# Residue swaps in a nanobody directed at an NlpC/P60 domain-containing protein

Target, an NlpC/P60 domain-containing protein (possibly one domain of it): MKLTIGERIANAACEWLGTPYQNNAMVKGKGVDCSYLLVAAVVDSGLMNIADFNIENYSNEWHLHRSEEKYLKYVKQVADEVPFDDLRIGDFLLYQYGRCISHGAIYIGNNLVIHAFVDLGVILSSIDDVLFYDAKGKSRLRAVYRFRKGGK

Starting binder, a 123-residue nanobody: QVQLQESGGGLVQPGGSLRLSCAASGFTDVVLSQSWVRQAPGEGREWVSDIFWIGGATFYADSVKGRFTIARDNVKNTLYLLMDSLKSDDTAVYYCAREEVPVGGRGERIKHWGQGTQVTVSS

Predicted starting complex, target first:
Amino acid sequence: MKLTIGERIANAACEWLGTPYQNNAMVKGKGVDCSYLLVAAVVDSGLMNIADFNIENYSNEWHLHRSEEKYLKYVKQVADEVPFDDLRIGDFLLYQYGRCISHGAIYIGNNLVIHAFVDLGVILSSIDDVLFYDAKGKSRLRAVYRFRKGGK
Amino acid sequence: QVQLQESGGGLVQPGGSLRLSCAASGFTDVVLSQSWVRQAPGEGREWVSDIFWIGGATFYADSVKGRFTIARDNVKNTLYLLMDSLKSDDTAVYYCAREEVPVGGRGERIKHWGQGTQVTVSS
């Protein structure tokens, strides 16, 4: 059996389906937020250890109480930006809600993403879902990132 | 709700081959994985093989590795188990299973089972 790196990430994320949403949590079946789902997928896939995310420094960044700074910081540690029209399974899709990037999802193929969403927990959504568009019909997608093997 | 129907079982001599099929019908959600599980007389269920939706990764129990092949046909919505070099120890009722999850709803994973098909390996 041989999976791509992105497929390993996507499969690991899918094991979290149904986990309730909870800010600053990463406990499968009990609670997770959108940025910690990313961390969980990369760690559970065997690509990185939890220590590699420097969780102690993450906790010490108490001024980062909005998920946009937290999400982008973690994504940039492990992934490189890629074009919107070259989506691959395992890619991280970053969305703007409000003034900055504050939500993320993992592409799992077939026009679907997995993400932890407030009040719904870890769910599957179509990339075309109204959740990802503002009231004027404009896409909230701002960036796509792809995991960099070995920190690259 | 999806319904799963196994077929292709039967009586075969040791060393023989069979192909099991599992046809899915009815409403389906996103399929995360599909599996074969068997149960010999007087024993518990034994996992045989999985195939995962993402990447099509396949996994096999050690007892069948190298002899059995799991495959799927997404157009026909059918799962297969190709069984070669059959042994008397392979005698069992074979069940297919699949795990699904809805799009846009709660992320609850639901496992569905077929009714089973009998495989008997006997001289």

The site combined a helical face of the target (Glu7, Ala10, Asn11, Glu15), hydrophobic strand residues (Ile108, Leu112, Leu124) and nearby loops (Leu3, Leu17, Asp119). Numbering is sequential along each chain and follows no antibody scheme. All structures and effects on binding were computed, not measured. Each round altered the current lead, the best binder up to that point.

## Round 1: p.Ala57Pro

Binder Ala57, in CDR2, rested against target Leu3. Introducing proline increased predicted affinity, and the variant became the current lead. Pro57 kept that contact, while binder Arg109 gained a hydrogen bond to the backbone of target Glu15. Proline's restricted backbone may have steadied the loop.

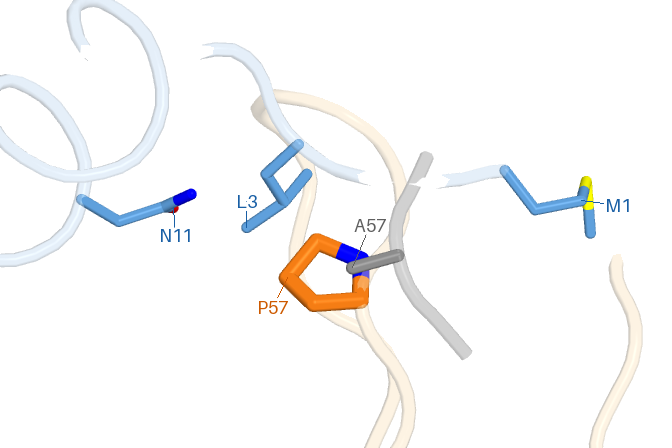
The p.Ala57Pro swap, with the old side chain gray, the new one orange, and target Met1, Leu3 and Asn11 blue. These views use one predicted model apiece and draw its polar contacts as dashes; the text goes by what most predictions agree on, which may be fewer bonds.

## Round 2: p.Val101Met

Binder Val101, in CDR3, lay against target Leu17 and Leu124. The methionine variant was predicted to bind far more loosely than the current lead and was dropped. It could not be placed reliably on the target; perhaps the longer chain overfilled a space suited to compact valine.

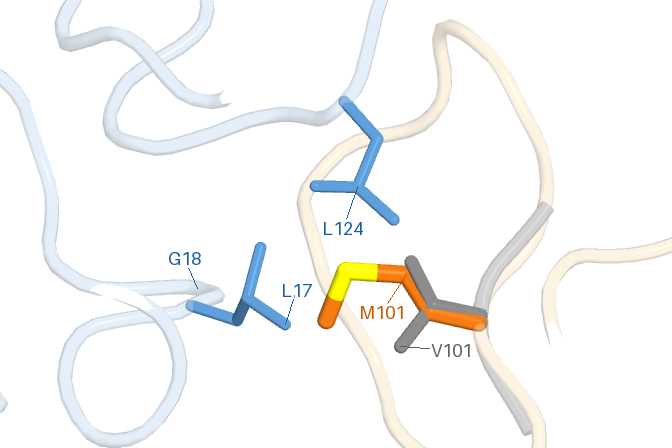
The p.Val101Met swap beside target Leu17, Gly18 and Leu124.

## Round 3: p.Val30Ala and p.Ile54Leu

Binder Val30 (CDR1) contacted target Leu112 and Leu124. Binder Ile54 (CDR2) nestled among target Glu7, Ala10, Asn11, Ile89 and Ile108, with a backbone hydrogen bond to Asn11. The pair amounted to a large predicted loss for binding and was discarded. No dependable binding geometry emerged. Alanine may have removed useful packing, or leucine's different branching may have fitted poorly.

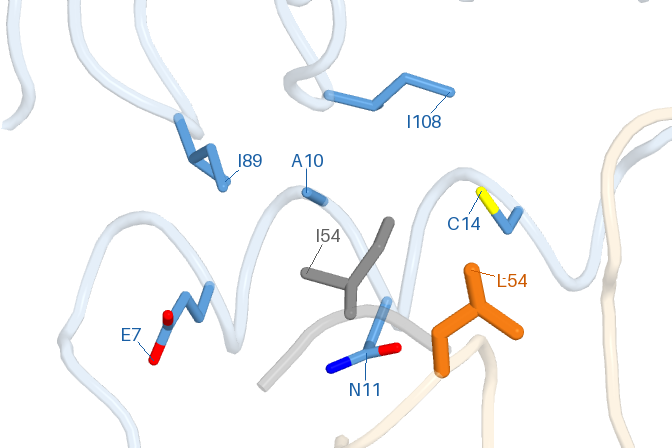
The p.Ile54Leu swap, overlaid on the earlier pose, among target Glu7, Ala10, Asn11 and Ile108.

## Round 4: p.Leu32Ile and p.Gly107Arg

Binder Leu32 (CDR1) touched target Leu17, and binder Gly107 (CDR3) shared a backbone-to-backbone hydrogen bond with target Gly18. With both swaps present, the modelled hold loosened sharply, so the current lead stood. The complex was too uncertain to interpret, and neither swap could be singled out.

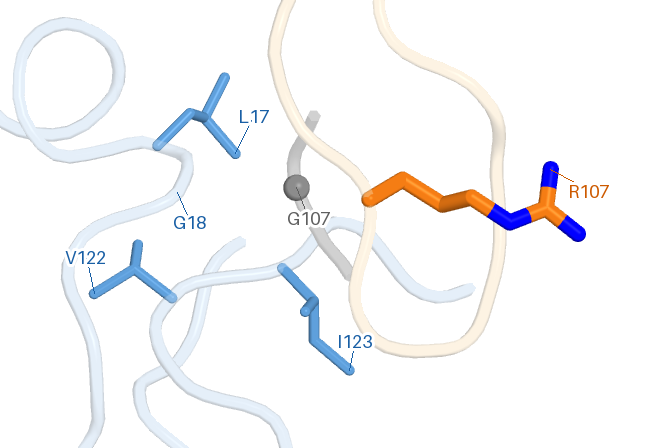
The p.Gly107Arg swap, overlaid on the earlier pose, near target Leu17, Gly18, Val122 and Ile123.

## Round 5: p.Gly55Gln

Binder Gly55, in CDR2, only grazed target Leu3 and Glu7. Introducing glutamine greatly decreased predicted affinity, and the swap was not kept. The binder's placement became uncertain. Because glycine had made so little contact, its value probably lay in its small size or backbone freedom.

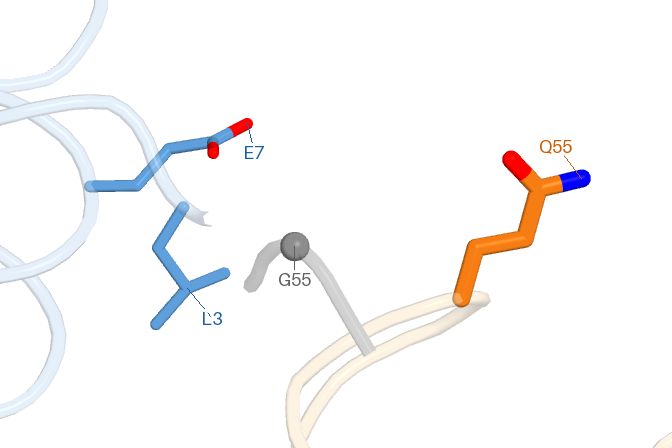
The p.Gly55Gln swap, overlaid on the earlier pose, near target Leu3 and Glu7.

## Round 6: p.Gly107Asp

Binder Gly107, the backbone partner of target Gly18, was now changed alone. The aspartate variant was flagged as probably a far looser binder and set aside. No reliable complex was obtained. A side chain may have disturbed the close approach of the two backbones, with charge a possible added cost.

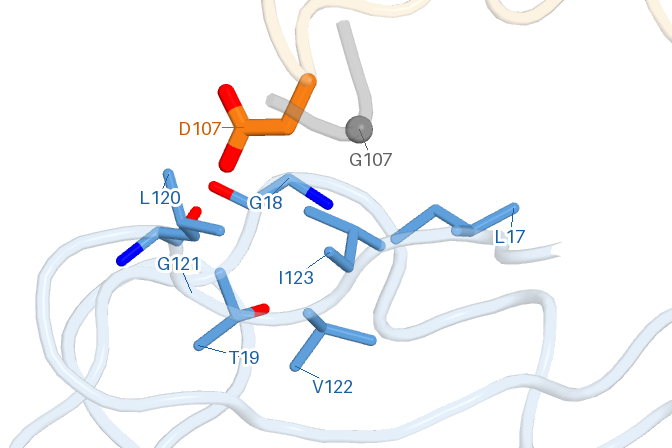
The p.Gly107Asp swap, overlaid on the earlier pose, near target Leu17, Gly18, Thr19 and Ile123.

## Round 7: p.Phe52Lys

Binder Phe52, in CDR2, brushed target Asn11 and Glu15. Lysine was a predicted gain for binding and joined Pro57 in the current lead. Lys52 formed a salt bridge with target Glu15. A flexible, positive side chain probably suited this polar, acidic patch better than a little-used aromatic ring.

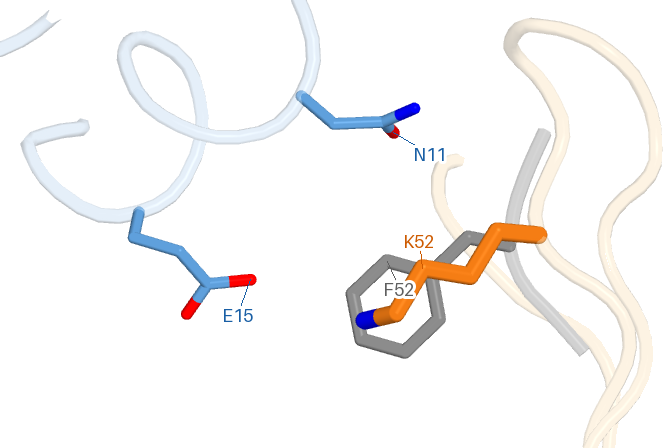
The p.Phe52Lys swap beside target Asn11 and Glu15.

## Round 8: p.Arg109Tyr

Binder Arg109, in CDR3, hydrogen-bonded to the backbones of target Cys14 and Glu15, and also lay against Glu15 in a salt bridge. With tyrosine present, the computed hold loosened, and arginine stayed. Tyr109 leaned on target Leu17 instead, and binder Gly107 lost its bond to target Gly18. The ring's packing apparently could not replace these polar links.

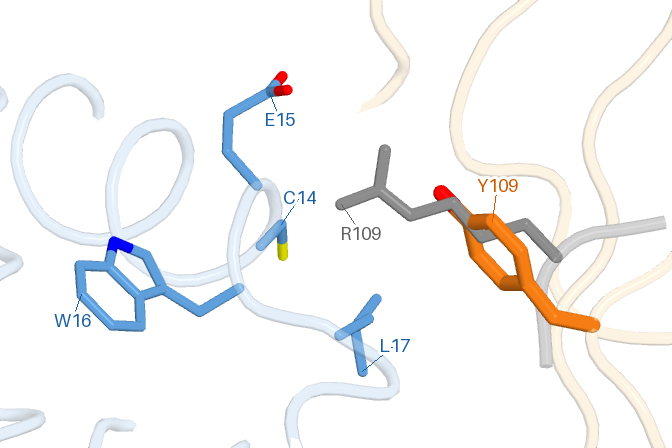
The p.Arg109Tyr swap beside target Cys14, Glu15, Trp16 and Leu17.

## Round 9: p.Gly55Phe

In the current lead, binder Gly55 skimmed target Met1, Leu3 and Glu7. Introducing phenylalanine steeply decreased predicted affinity, and glycine was retained. Phe55 contacted target Glu7, but binder Ile54 lost its packing against target Glu7 and Ala10. Binder Trp53 left target Asn110 and met target Ala10, Asn11 and Cys14. Together with the glutamine result, this suggested that bulk at position 55, polar or aromatic, unseated CDR2.

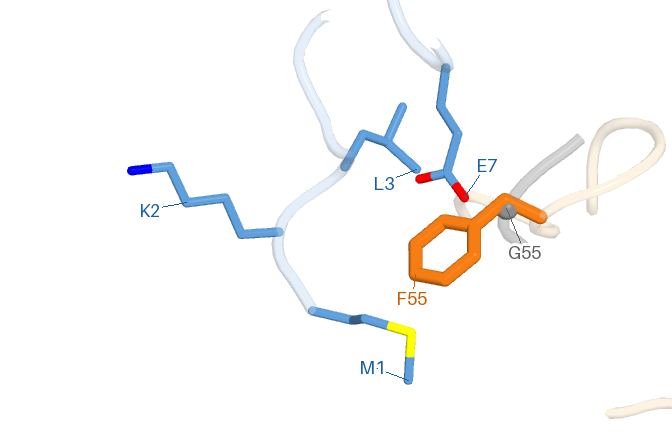
The p.Gly55Phe swap beside target Met1, Lys2, Leu3 and Glu7.

## Round 10: p.Pro57Leu

Binder Pro57 sat against target Leu3. The leucine variant was predicted to be looser than the current lead and was dropped. Leu57 touched the same target residue, as alanine had, so contacts did not explain the difference. Proline's advantage over both was consistent with a benefit from loop rigidity.

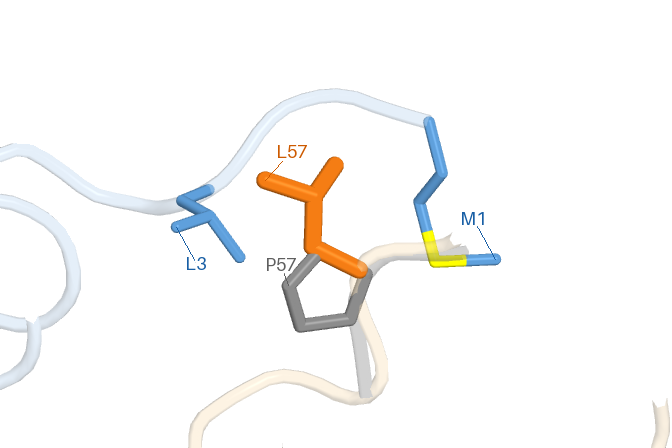
The p.Pro57Leu swap beside target Met1 and Leu3.

## Round 11: p.Trp53Ala and p.Val103Leu

Binder Trp53 (CDR2) contacted target Ile108 and Asn110, while binder Val103 (CDR3) contacted target Leu112 and Ser125. Together the swaps were a computed gain for binding, and both entered the current lead.

Ala53 made no consistent contact, and Leu103 settled against target Leu112 and Leu124. Binder Val101 lost touch with target Leu17, and binder Gly104 lost its backbone hydrogen bond to target Leu124. Leucine may have covered the hydrophobic strands better, or removing tryptophan may have eased the fit of CDR2; neither swap was tested alone.

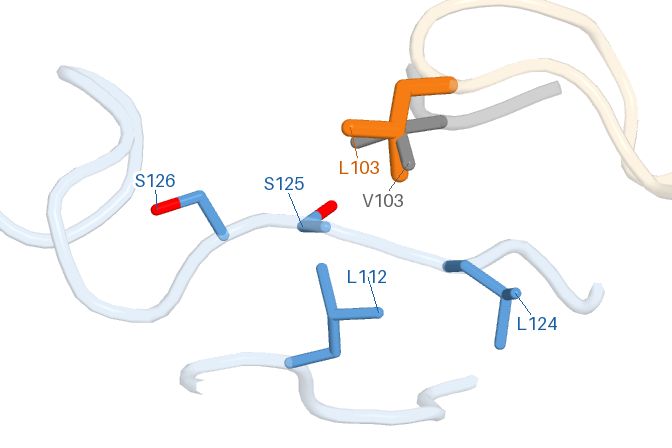
The p.Val103Leu swap beside target Leu112, Leu124, Ser125 and Ser126.

## Round 12: p.Lys52Pro and p.Gly107Val

Binder Lys52 paired with target Glu15, and binder Gly107 bonded to target Gly18. With proline and valine in their places, the predicted grip weakened greatly, and neither was kept. The model gave no trustworthy arrangement. Proline could not supply the salt bridge and valine may have strained CDR3, but their effects were not separated.

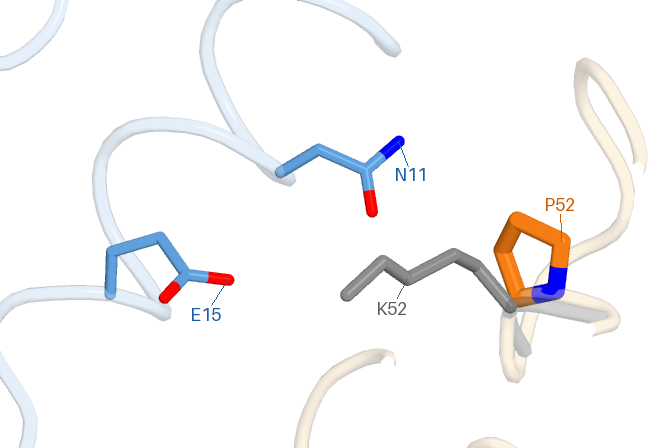
The p.Lys52Pro swap, overlaid on the earlier pose, near target Asn11 and Glu15.

## Round 13: p.Gly104Arg

Binder Gly104, in CDR3, by now made only glancing contact with target Leu124. Introducing arginine left predicted affinity about unchanged, so the current lead stood. Arg104 found no lasting partner on the target and probably faced solvent, where its size and charge mattered little.

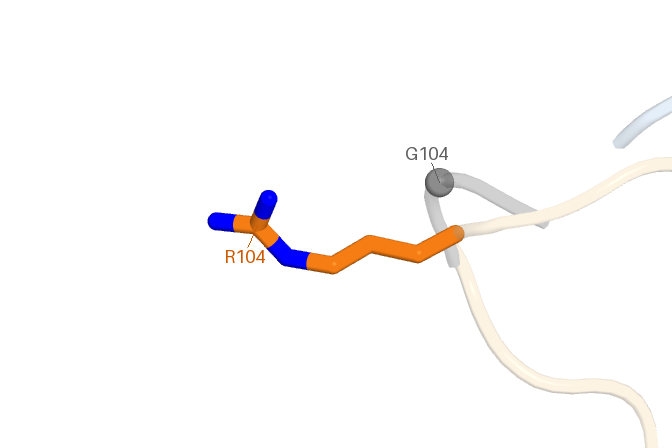
The p.Gly104Arg swap, with no target residue close enough to draw.

## Round 14: p.Leu32Ser and p.Gly107His

Binder Leu32 and Gly107 engaged target Leu17 and Gly18, respectively. The double swap was predicted to bind much more loosely and was discarded. Its position on the target was unresolved. Serine may have sacrificed hydrophobic packing, although histidine at position 107 could have been enough to cause the loss.

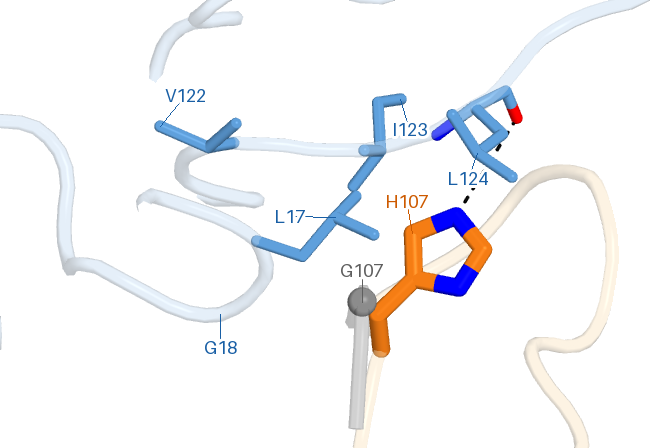
The p.Gly107His swap beside target Leu17, Gly18, Val122, Ile123 and Leu124.

## Round 15: p.Arg106Tyr

Binder Arg106, in CDR3, hydrogen-bonded to the backbone of target Asp119. Tyrosine represented a large predicted loss for binding and was not adopted. Tyr106 lacked that bond and merely brushed target Gly18, Leu120, Val122 and Ile123. The stiffer side chain probably could not reproduce arginine's reach and bonding geometry.

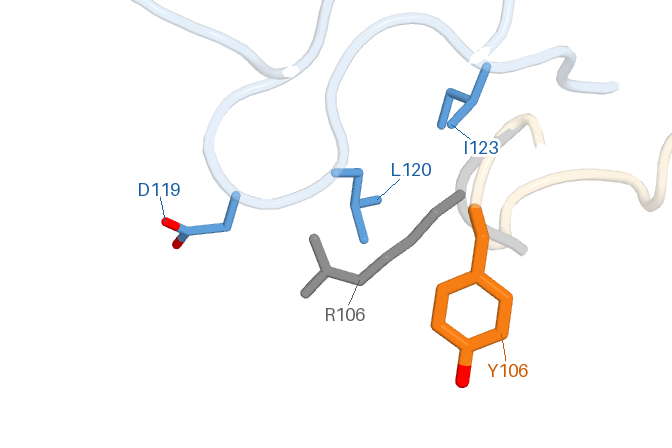
The p.Arg106Tyr swap beside target Asp119, Leu120 and Ile123.

## Round 16: p.Gly107Ser

Binder Gly107 still bonded to the backbone of target Gly18. With serine present, the modelled hold loosened greatly, and glycine remained. Ser107 preserved the bond and added packing against target Ile123, so contacts did not account for the loss. Every variant altered here fared badly, suggesting a backbone conformation or tight fit best met by glycine.

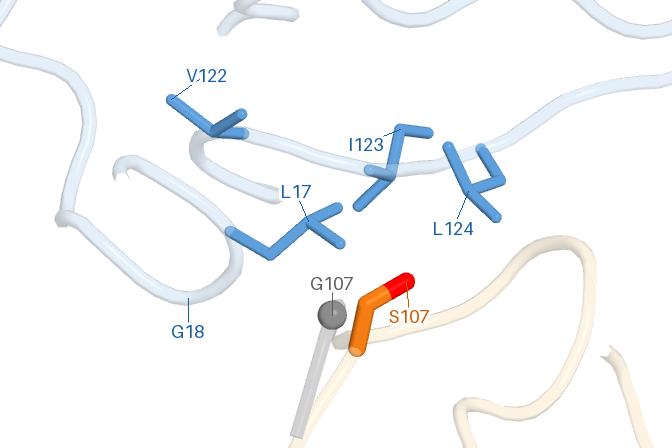
The p.Gly107Ser swap beside target Leu17, Gly18, Val122, Ile123 and Leu124.

## The resulting design

The best design came from round 11 and carried p.Phe52Lys, p.Trp53Ala, p.Ala57Pro and p.Val103Leu. Its predicted binding was far better than that of the starting nanobody, and its interface was modelled with confidence.

Final binder: QVQLQESGGGLVQPGGSLRLSCAASGFTDVVLSQSWVRQAPGEGREWVSDIKAIGGPTFYADSVKGRFTIARDNVKNTLYLLMDSLKSDDTAVYYCAREEVPLGGRGERIKHWGQGTQVTVSS

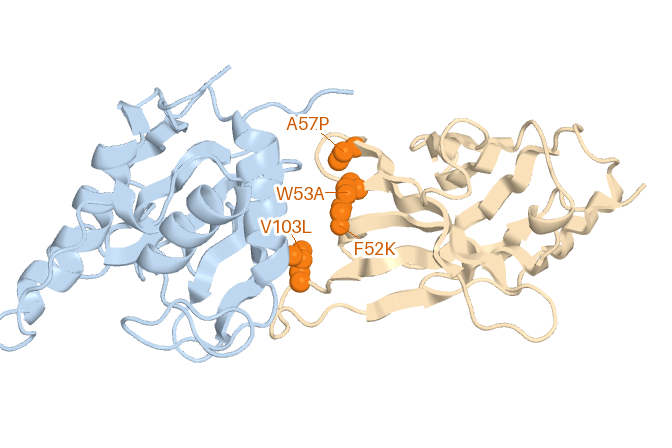
The final complex, with the target pale blue, the binder pale orange and side chains differing from the start as orange spheres.

## What the predictions favored

The favored binder met the target with aliphatic side chains. Binder Val30, Val101 and Leu103 covered the target's Leu112 and Leu124 patch, binder Leu32 met target Leu17, and binder Ile54 lay between the target's helix and Ile108. Of these positions only 101 was changed alone, so the requirements of the others were less certain.

Positive side chains supplied polar links: binder Lys52 to the charge of target Glu15, binder Arg109 to the backbones of target Cys14 and Glu15, and binder Arg106 to the backbone of target Asp119. Loop shape also appeared to matter, with proline preferred at binder position 57 and glycine at 55 and 107, the last bonding to target Gly18.

The predictions argued against replacing either of those glycines, exchanging either arginine for tyrosine, or lengthening binder Val101 to methionine. Binder position 104 tolerated arginine without benefit, and Trp53 was dispensable, at least alongside Leu103.